# A nanobody against chloroplast ribosomal protein bS16c

The surface this nanobody covers on the small ribosomal subunit protein bS16c is an arginine-bearing loop, together with the neighbouring strands and the amino terminus. Every structure and outcome here comes from prediction, and none has been measured.

Target: MLKLRLKRCGRKKQPFYKIVVMNANSRRDGFAIEELGFYNPLNKTFKINKGRTIYRLKQGVQPTATLIDLLKKVNILTTPNIK

Starting nanobody: QVQLVESGGGLVQAGDSLRLSCAASGRIAKYYEDGWFRQALGKEREFVAVIDSSGGDTYYTDSVKGRFTISRDNAKNTVYLQMNSLKPEDTAVYYCARKYNDDDDDDDDDDENTYWGQGTQVTVSS

Co-folded model of the target and the binder:
């Protein structure tokens, strides 16, 4: 069972997140099965591979609650049918 | 100290099969994941397959799904990658990796809990 997650990374206390597909049973530092993008809240940079993300969602990969807001803002999660 | 040693690589023809092994030694823990990664010439290392410590959950990158099988023999502390129907695009150095995640602490650097083997070359000629 796979989840779409923000995985904290970065160095020297810089908050930086990768958007990854991971095993749902992994702890937050498990192997990333696919890296779909990144989010840096300090400079508000956000990039995501929309096509791969939509594909993974169609495969039943479930986003975490924190990701749902981001995905709605970029119209990847179907905004009229926000799960 | 954890050591991972890959074996089983080689030169094969398209359509052939090959089995990689990764013998792990050192630290034993309740929770860990084992994975196979590969790096083709001029490309970044990419994920191939993962198996959790229970051996129940396995996941594969799309390009190998249905052809590759990851498995584990816990008695030997060894992880395998059975590669069937090999293609020239599977040519790469294959690395096994183990990530321990038996702590609840927020790790700032994933590399501290991740161990890599030295790699084994797989070459598939057409």
């Amino acid at each position: 069972m796979l989840k779409l997650r923000l995985k904290r990374c970065g160095r020297k206390k810089q908050p930086f997140y990768k958007i990854v597909v991971m095993n749902a049973n992994s702890r937050r530092d498990g192997f990333a099965i696919e890296e779909l993008g990144f989010y840096n809240p300090l400079n508000k940079t956000f990039k995501i591979n929309k096509g791969r993300t939509i594909y993974r969602l169609k495969q039943g990969v479930q986003p975490t609650a924190t990701l749902i807001d981001l995905l709605k803002k970029v119209n990847i999660l179907t905004t009229p049918n926000i799960k | 100290q954890v050591q991972l040693v890959e074996s089983g690589g080689g030169l094969v023809q398209a359509g052939d099969s090959l089995r990689l092994s990764c013998a792990a030694s050192g630290r034993i823990a309740k929770y860990y994941e084992d994975g196979w990664f590969r790096q083709a010439l001029g490309k970044e290392r990419e994920f191939v397959a993962v198996i959790d410590s229970s051996g129940g959950d396995t996941y594969y990158t799309d390009s190998v799904k249905g052809r590759f099988t990851i498995s584990r023999d816990n008695a030997k502390n060894t992880v395998y990658l059975q590669m069937n129907s090999l293609k020239p695009e599977d040519t790469a150095v294959y690395y096994c990796a183990r990530k321990y995640n038996d702590d609840d602490d927020d790790d700032d650097d994933d590399d501290e809990n991740t161990y890599w083997g030295q790699g084994t070359q797989v070459t598939v000629s057409s």

Numbering runs sequentially along each chain, without an antibody scheme. At the start, the binder's E33, F37, A97, K99 and T114 surround target F31, while its F47, V50 and Y59 meet target I33. An aspartate-rich CDR3 runs past target R27 and R28. Each mutant is made from, and compared with, the best design so far, called the working design.

## 1. D57V

D57V underperforms the starting design in silico. In CDR2, D57 hydrogen-bonds to target N23 and N25, which a valine side chain cannot do. The mutant cannot be placed reliably, so losing those bonds is only the likely cause.

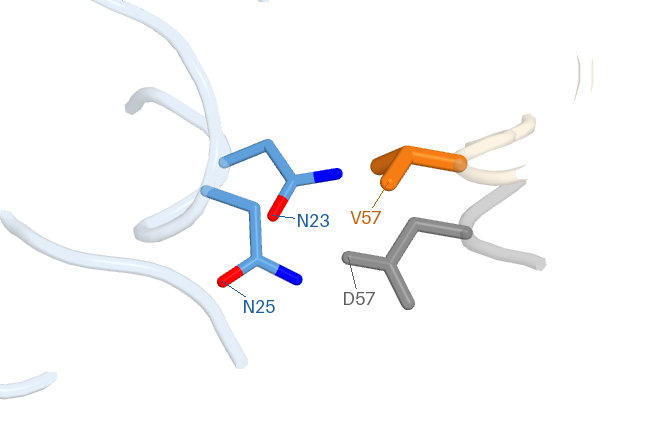
D57V near target N23 and N25, with the old side chain gray, the new one orange and target residues blue. The close-ups each come from a single predicted structure, whose polar contacts are dashed; the text goes by what most predictions agree on, which may be fewer bonds.

## 2. E33F/N101A/T114I

With E33F/N101A/T114I, the modelled interface deteriorates, and its geometry becomes uncertain. Phenylalanine cannot reproduce the hydrogen bonds from CDR1's E33 to target S26 and the F31 backbone. Alanine also offers target R27 and D29 less surface, and T114 bordered target F31, so any of the substitutions could contribute.

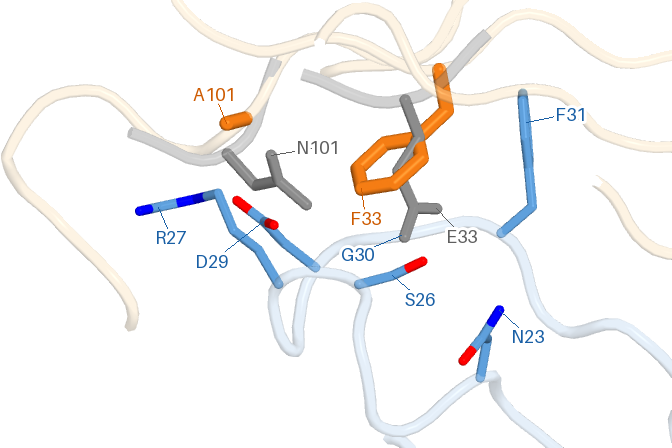
E33F/N101A around target S26, R27, D29 and F31.

## 3. N101W/D103R/D111A

N101W/D103R/D111A outperforms the working design by a wide margin in silico and replaces it. In CDR3, W101 keeps the asparagine's contacts with target R27 and D29, reaches G30 and hydrogen-bonds to D29. R103 gains a backbone hydrogen bond to target R27, while position 111 stays uninvolved and binder D110 loses its salt bridge to target K7. A broad indole plausibly suits this loop, though its contribution is not isolated.

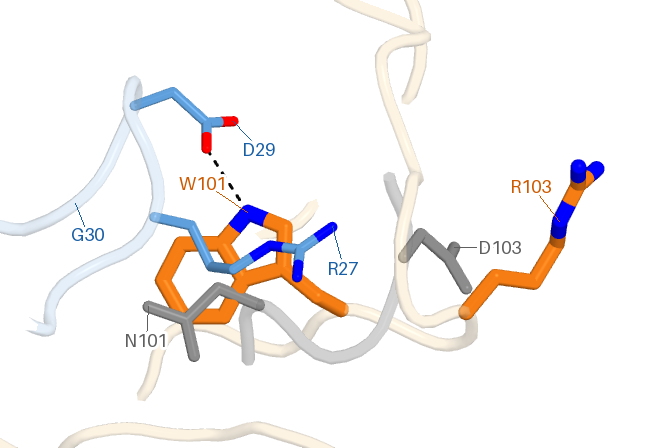
N101W/D103R beside target R27, D29 and G30.

## 4. E33N/A97K/D107W

E33N/A97K/D107W underperforms badly in silico, with no dependable placement. Asparagine may be too short for E33's hydrogen bonds, lysine puts bulk and charge where A97 meets target F31, and tryptophan removes an acid beside target R28.

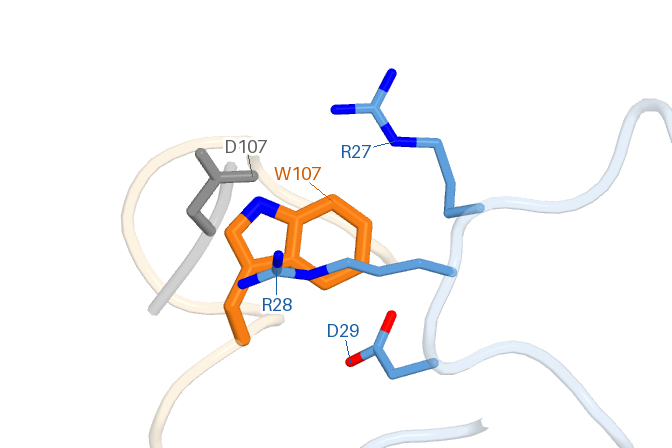
D107W near target R27, R28 and D29, overlaid on the earlier pose.

## 5. E112A

The modelled interface improves with E112A, which is carried forward. The CDR3 glutamate had no lasting contact, whereas alanine rests against target D29 and bonds to it through the backbone, although W101 gives up its own bond there. A small, neutral residue probably approaches this aspartate more easily.

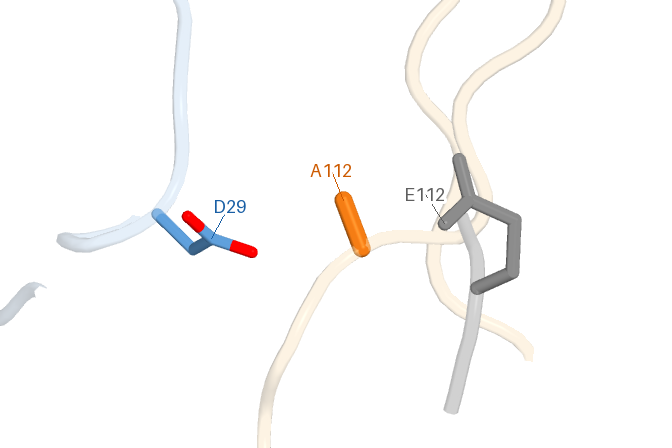
E112A beside target D29, with the old binder overlaid on the new pose.

## 6. I28T

I28T leaves the modelled interface about level and is not kept. Neither residue at this CDR1 position engages the target steadily, and binder D106 loses a backbone bond to target R28 at no evident cost.

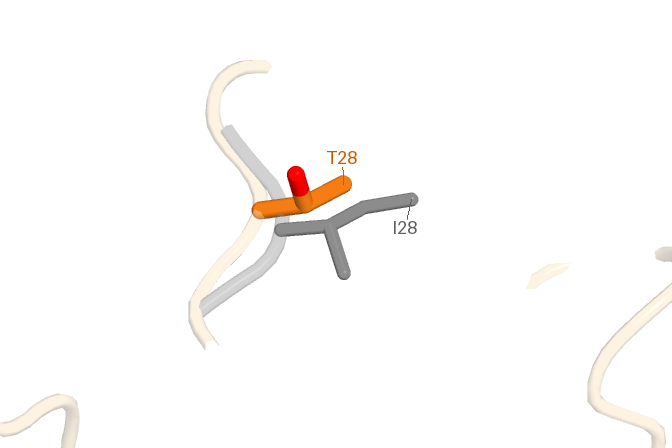
I28T, with no target residue close enough to draw.

## 7. Y31K/D57F/D104L

Under Y31K/D57F/D104L, the modelled interface deteriorates sharply. F57 touches target N23 but no longer hydrogen-bonds to it or N25, and nearby Y59 trades its bond to the target M1 backbone for one to R56. K31 retains contact with target R27 but brings a like charge, while L104 loses a marginal contact there. Lost polar pairing and poorer charge matching could both matter.

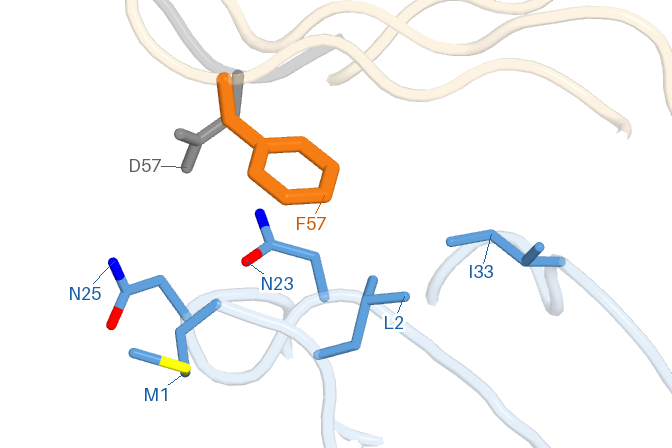
D57F among target M1, L2, N23, N25 and I33.

## 8. E33R/K99V/D106R

E33R/K99V/D106R heavily underperforms in silico and yields no trustworthy pose. Two acids become arginines near an already basic loop. Valine also lacks the reach of K99, which lay along target G30 and F31 and bonded to the D29 backbone.

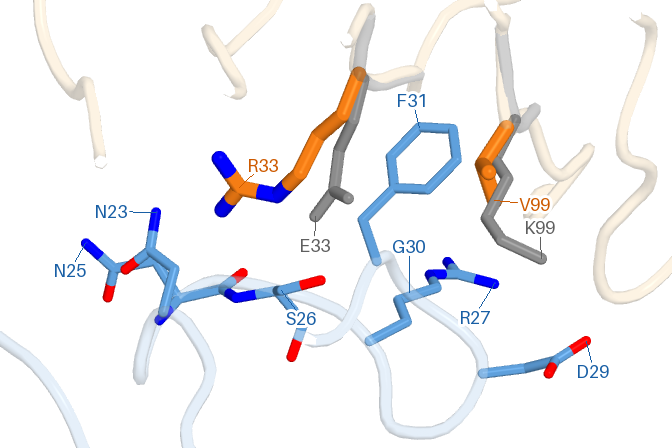
E33R/K99V around target S26, D29, G30 and F31, overlaid on the earlier pose.

## 9. R98Y

R98Y alone makes the modelled interface deteriorate severely, leaving the pose unresolved. R98 only grazes target F31, so its contacts do not explain this. It may help shape the base of CDR3.

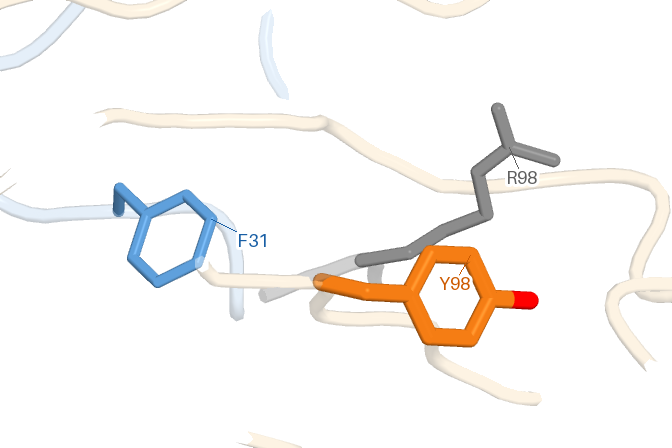
R98Y near target F31.

## 10. E33K/G35S/D106Y

For E33K/G35S/D106Y, the result is marked underperformance in silico and no settled pose. Lysine cannot accept hydrogen bonds as E33 can, and serine adds a side chain close to target F31. Tyrosine removes an acid whose backbone bonded to target R28.

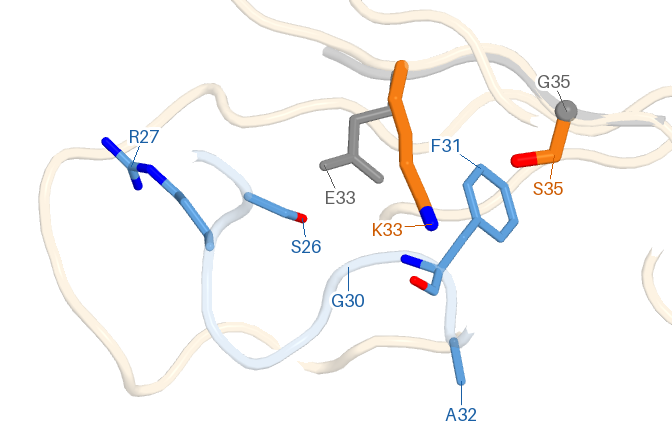
E33K/G35S near target S26, G30 and F31, overlaid on the earlier pose.

## 11. A112N

The modelled interface deteriorates with A112N. Asparagine loses both the close contact and the backbone bond to target D29. Since neutral asparagine, like the original glutamate, stays disengaged, small size probably matters here beyond the removal of charge.

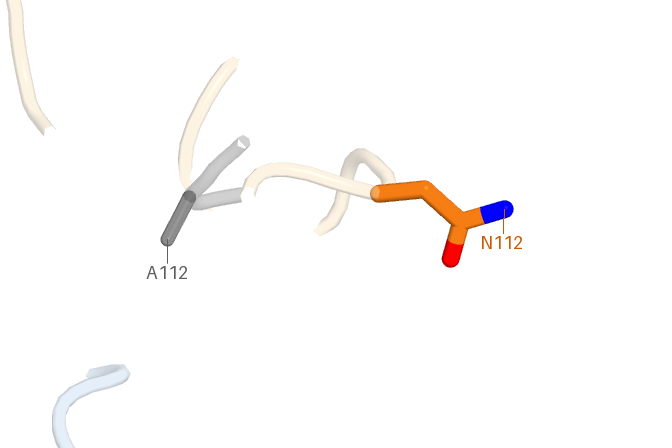
A112N, with the old binder overlaid on the new pose and no target residue close enough to draw.

## 12. E33K/V50L/A97N

E33K/V50L/A97N greatly underperforms in silico, and its position on the target is uncertain. Besides the charge reversal at E33, it enlarges V50, which touches target F31 and I33, and A97, which touches F31. Crowding around the ring is a reasonable suspicion.

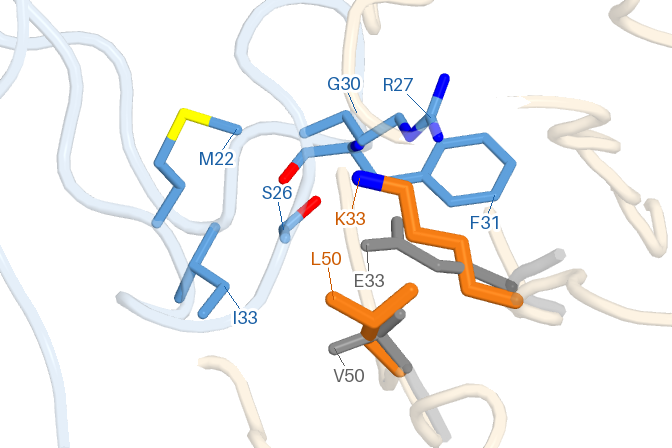
E33K/V50L near target S26, F31 and I33, overlaid on the earlier pose.

## 13. G56S/D57E/Y100D

G56S/D57E/Y100D outperforms the working design in silico and takes its place. E57 preserves the hydrogen bonds to target N23 and N25 while its close contact shifts from N23 to N25. Positions 56 and 100 make no steady contact before or after. The longer carboxylate may fit better, or the added negative charge may suit this basic target, but the two cannot be separated.

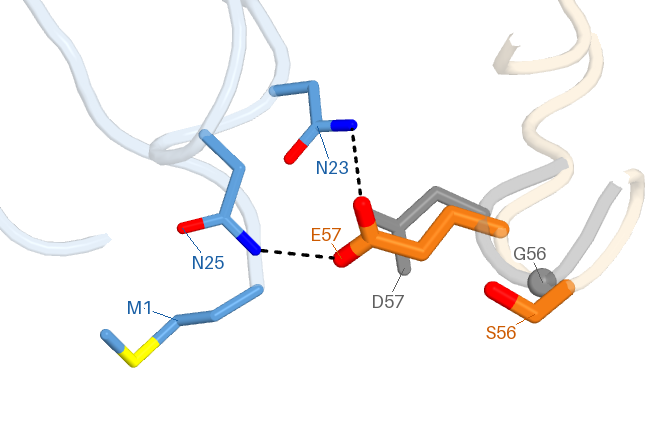
D57E/G56S near target M1, N23 and N25.

## 14. G35S/E57M/D108T

G35S/E57M/D108T brings a steep deterioration of the modelled interface. M57 merely brushes the target asparagines that E57 bonded, and T108 gives up a salt bridge to target R28. S35 makes fuller contact with target F31, but any benefit is outweighed.

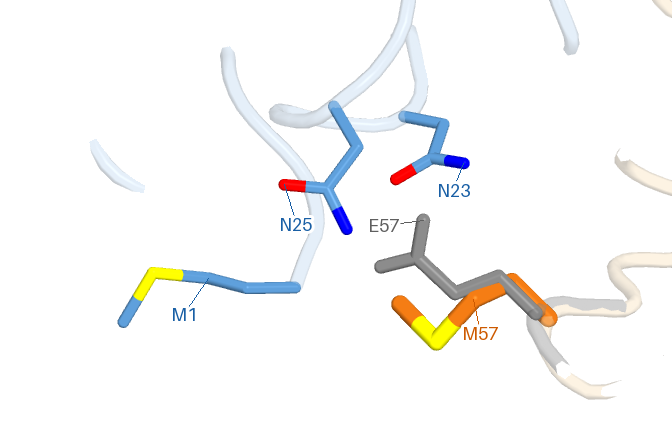
E57M beside target M1, N23 and N25.

## 15. G35S/A97S/D110M

In silico, G35S/A97S/D110M underperforms substantially and cannot be positioned with confidence. The serines put hydroxyls near target F31, which may prefer nonpolar neighbours, and methionine cannot keep D110's salt bridge to target R27.

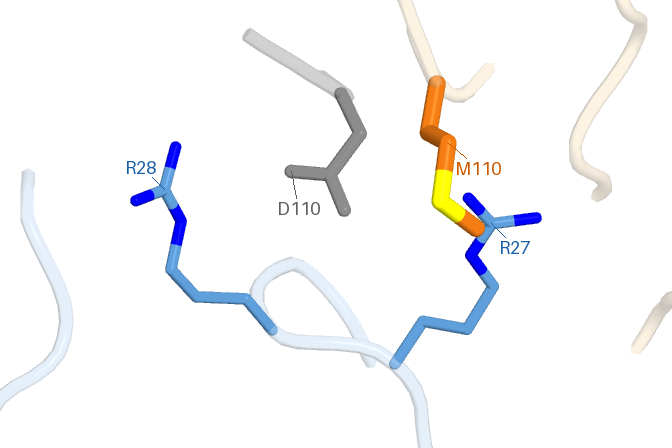
D110M near target R27 and R28, overlaid on the earlier pose.

## 16. D109G

D109G performs about the same in silico and is not adopted. Glycine exchanges a salt bridge to target R8 for a backbone bond to R28, and binder D108 and D110 lose their bridges too. This stretch of CDR3 appears able to find alternative contacts.

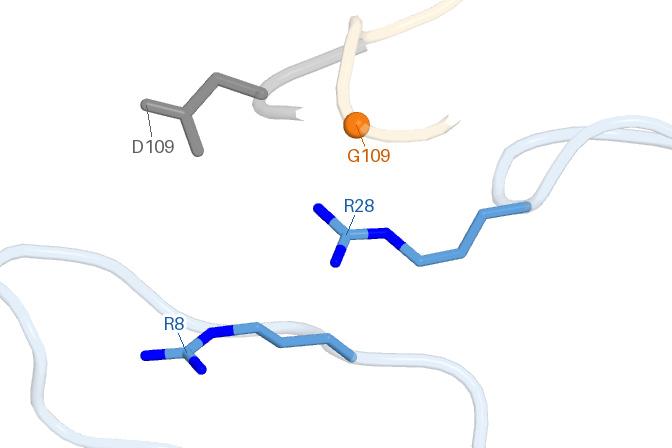
D109G near target R8 and R28.

## 17. D108F

With D108F, the modelled interface deteriorates greatly. The ring lies against target R8 and K12 in place of the salt bridge to R28. Binder D110 loses its bridge to target R27, and A112 its bond to D29. Because D109G shed the same bridges harmlessly, wider rearrangement of CDR3 seems the likelier cause.

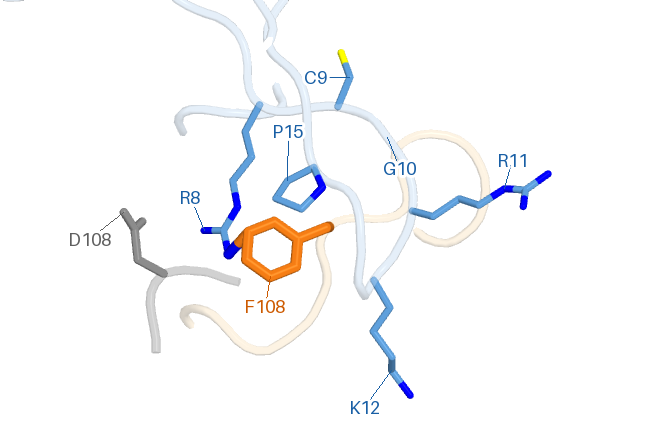
D108F near target R8 and K12, with the old binder overlaid on the new pose.

## 18. E33I/E57H/A97I

E33I/E57H/A97I underperforms drastically in silico, without a credible pose. It removes the carboxylates that bonded to the target around S26 and N23/N25, and adds a branched side chain beside target F31. Their separate costs are unknown.

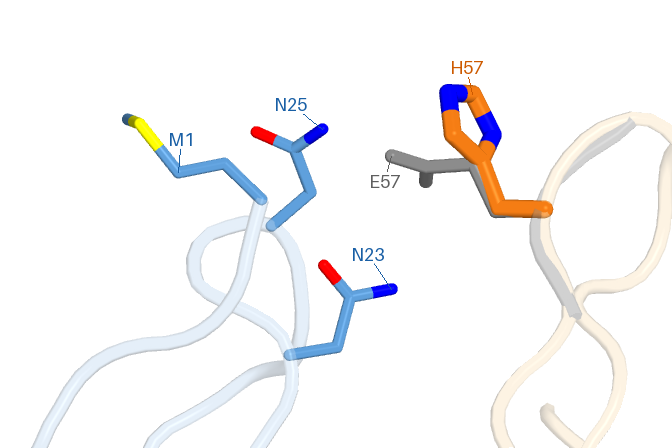
E57H near target M1, N23 and N25, overlaid on the earlier pose.

## What this target wants

The best design is mutant 13, carrying G56S/D57E/Y100D/N101W/D103R/D111A/E112A. It far outperforms the start in silico, although its predicted interface is only moderately confident.

Final nanobody: QVQLVESGGGLVQAGDSLRLSCAASGRIAKYYEDGWFRQALGKEREFVAVIDSSGSETYYTDSVKGRFTISRDNAKNTVYLQMNSLKPEDTAVYYCARKDWDRDDDDDDDAANTYWGQGTQVTVSS

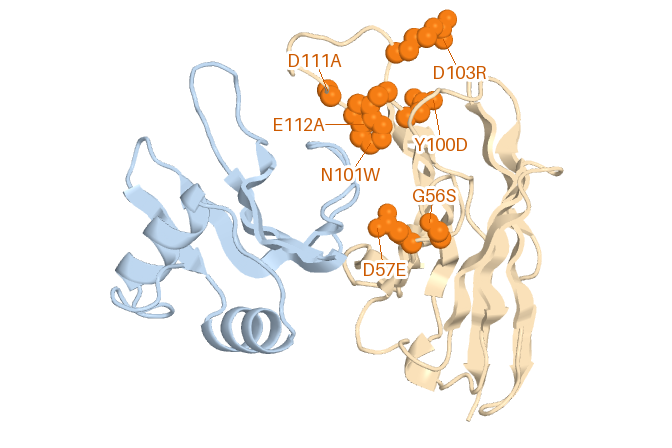
The final complex, with the target pale blue, the binder pale orange and side chains that differ from the start as orange spheres.

The predictions favor a snug, largely nonpolar seat for target F31 and I33, built from binder F37, F47, V50, Y59 and A97, with K99 alongside. They favor carboxylates at binder 57, facing target N23 and N25, and at 33, facing S26 and the F31 backbone. Against target R27 to G30, they favor a broad aromatic at 101 and a small alanine at 112. The evidence for 33, 97 and 101 comes only from combined substitutions.

An acidic CDR3 complements target R8, R27 and R28 in the models, though individual salt bridges can be exchanged. The predictions argue against hydrophobic residues at binder 57, replacing E33, crowding target F31, phenylalanine at 108, and tyrosine in place of R98, however little of the target that arginine touches.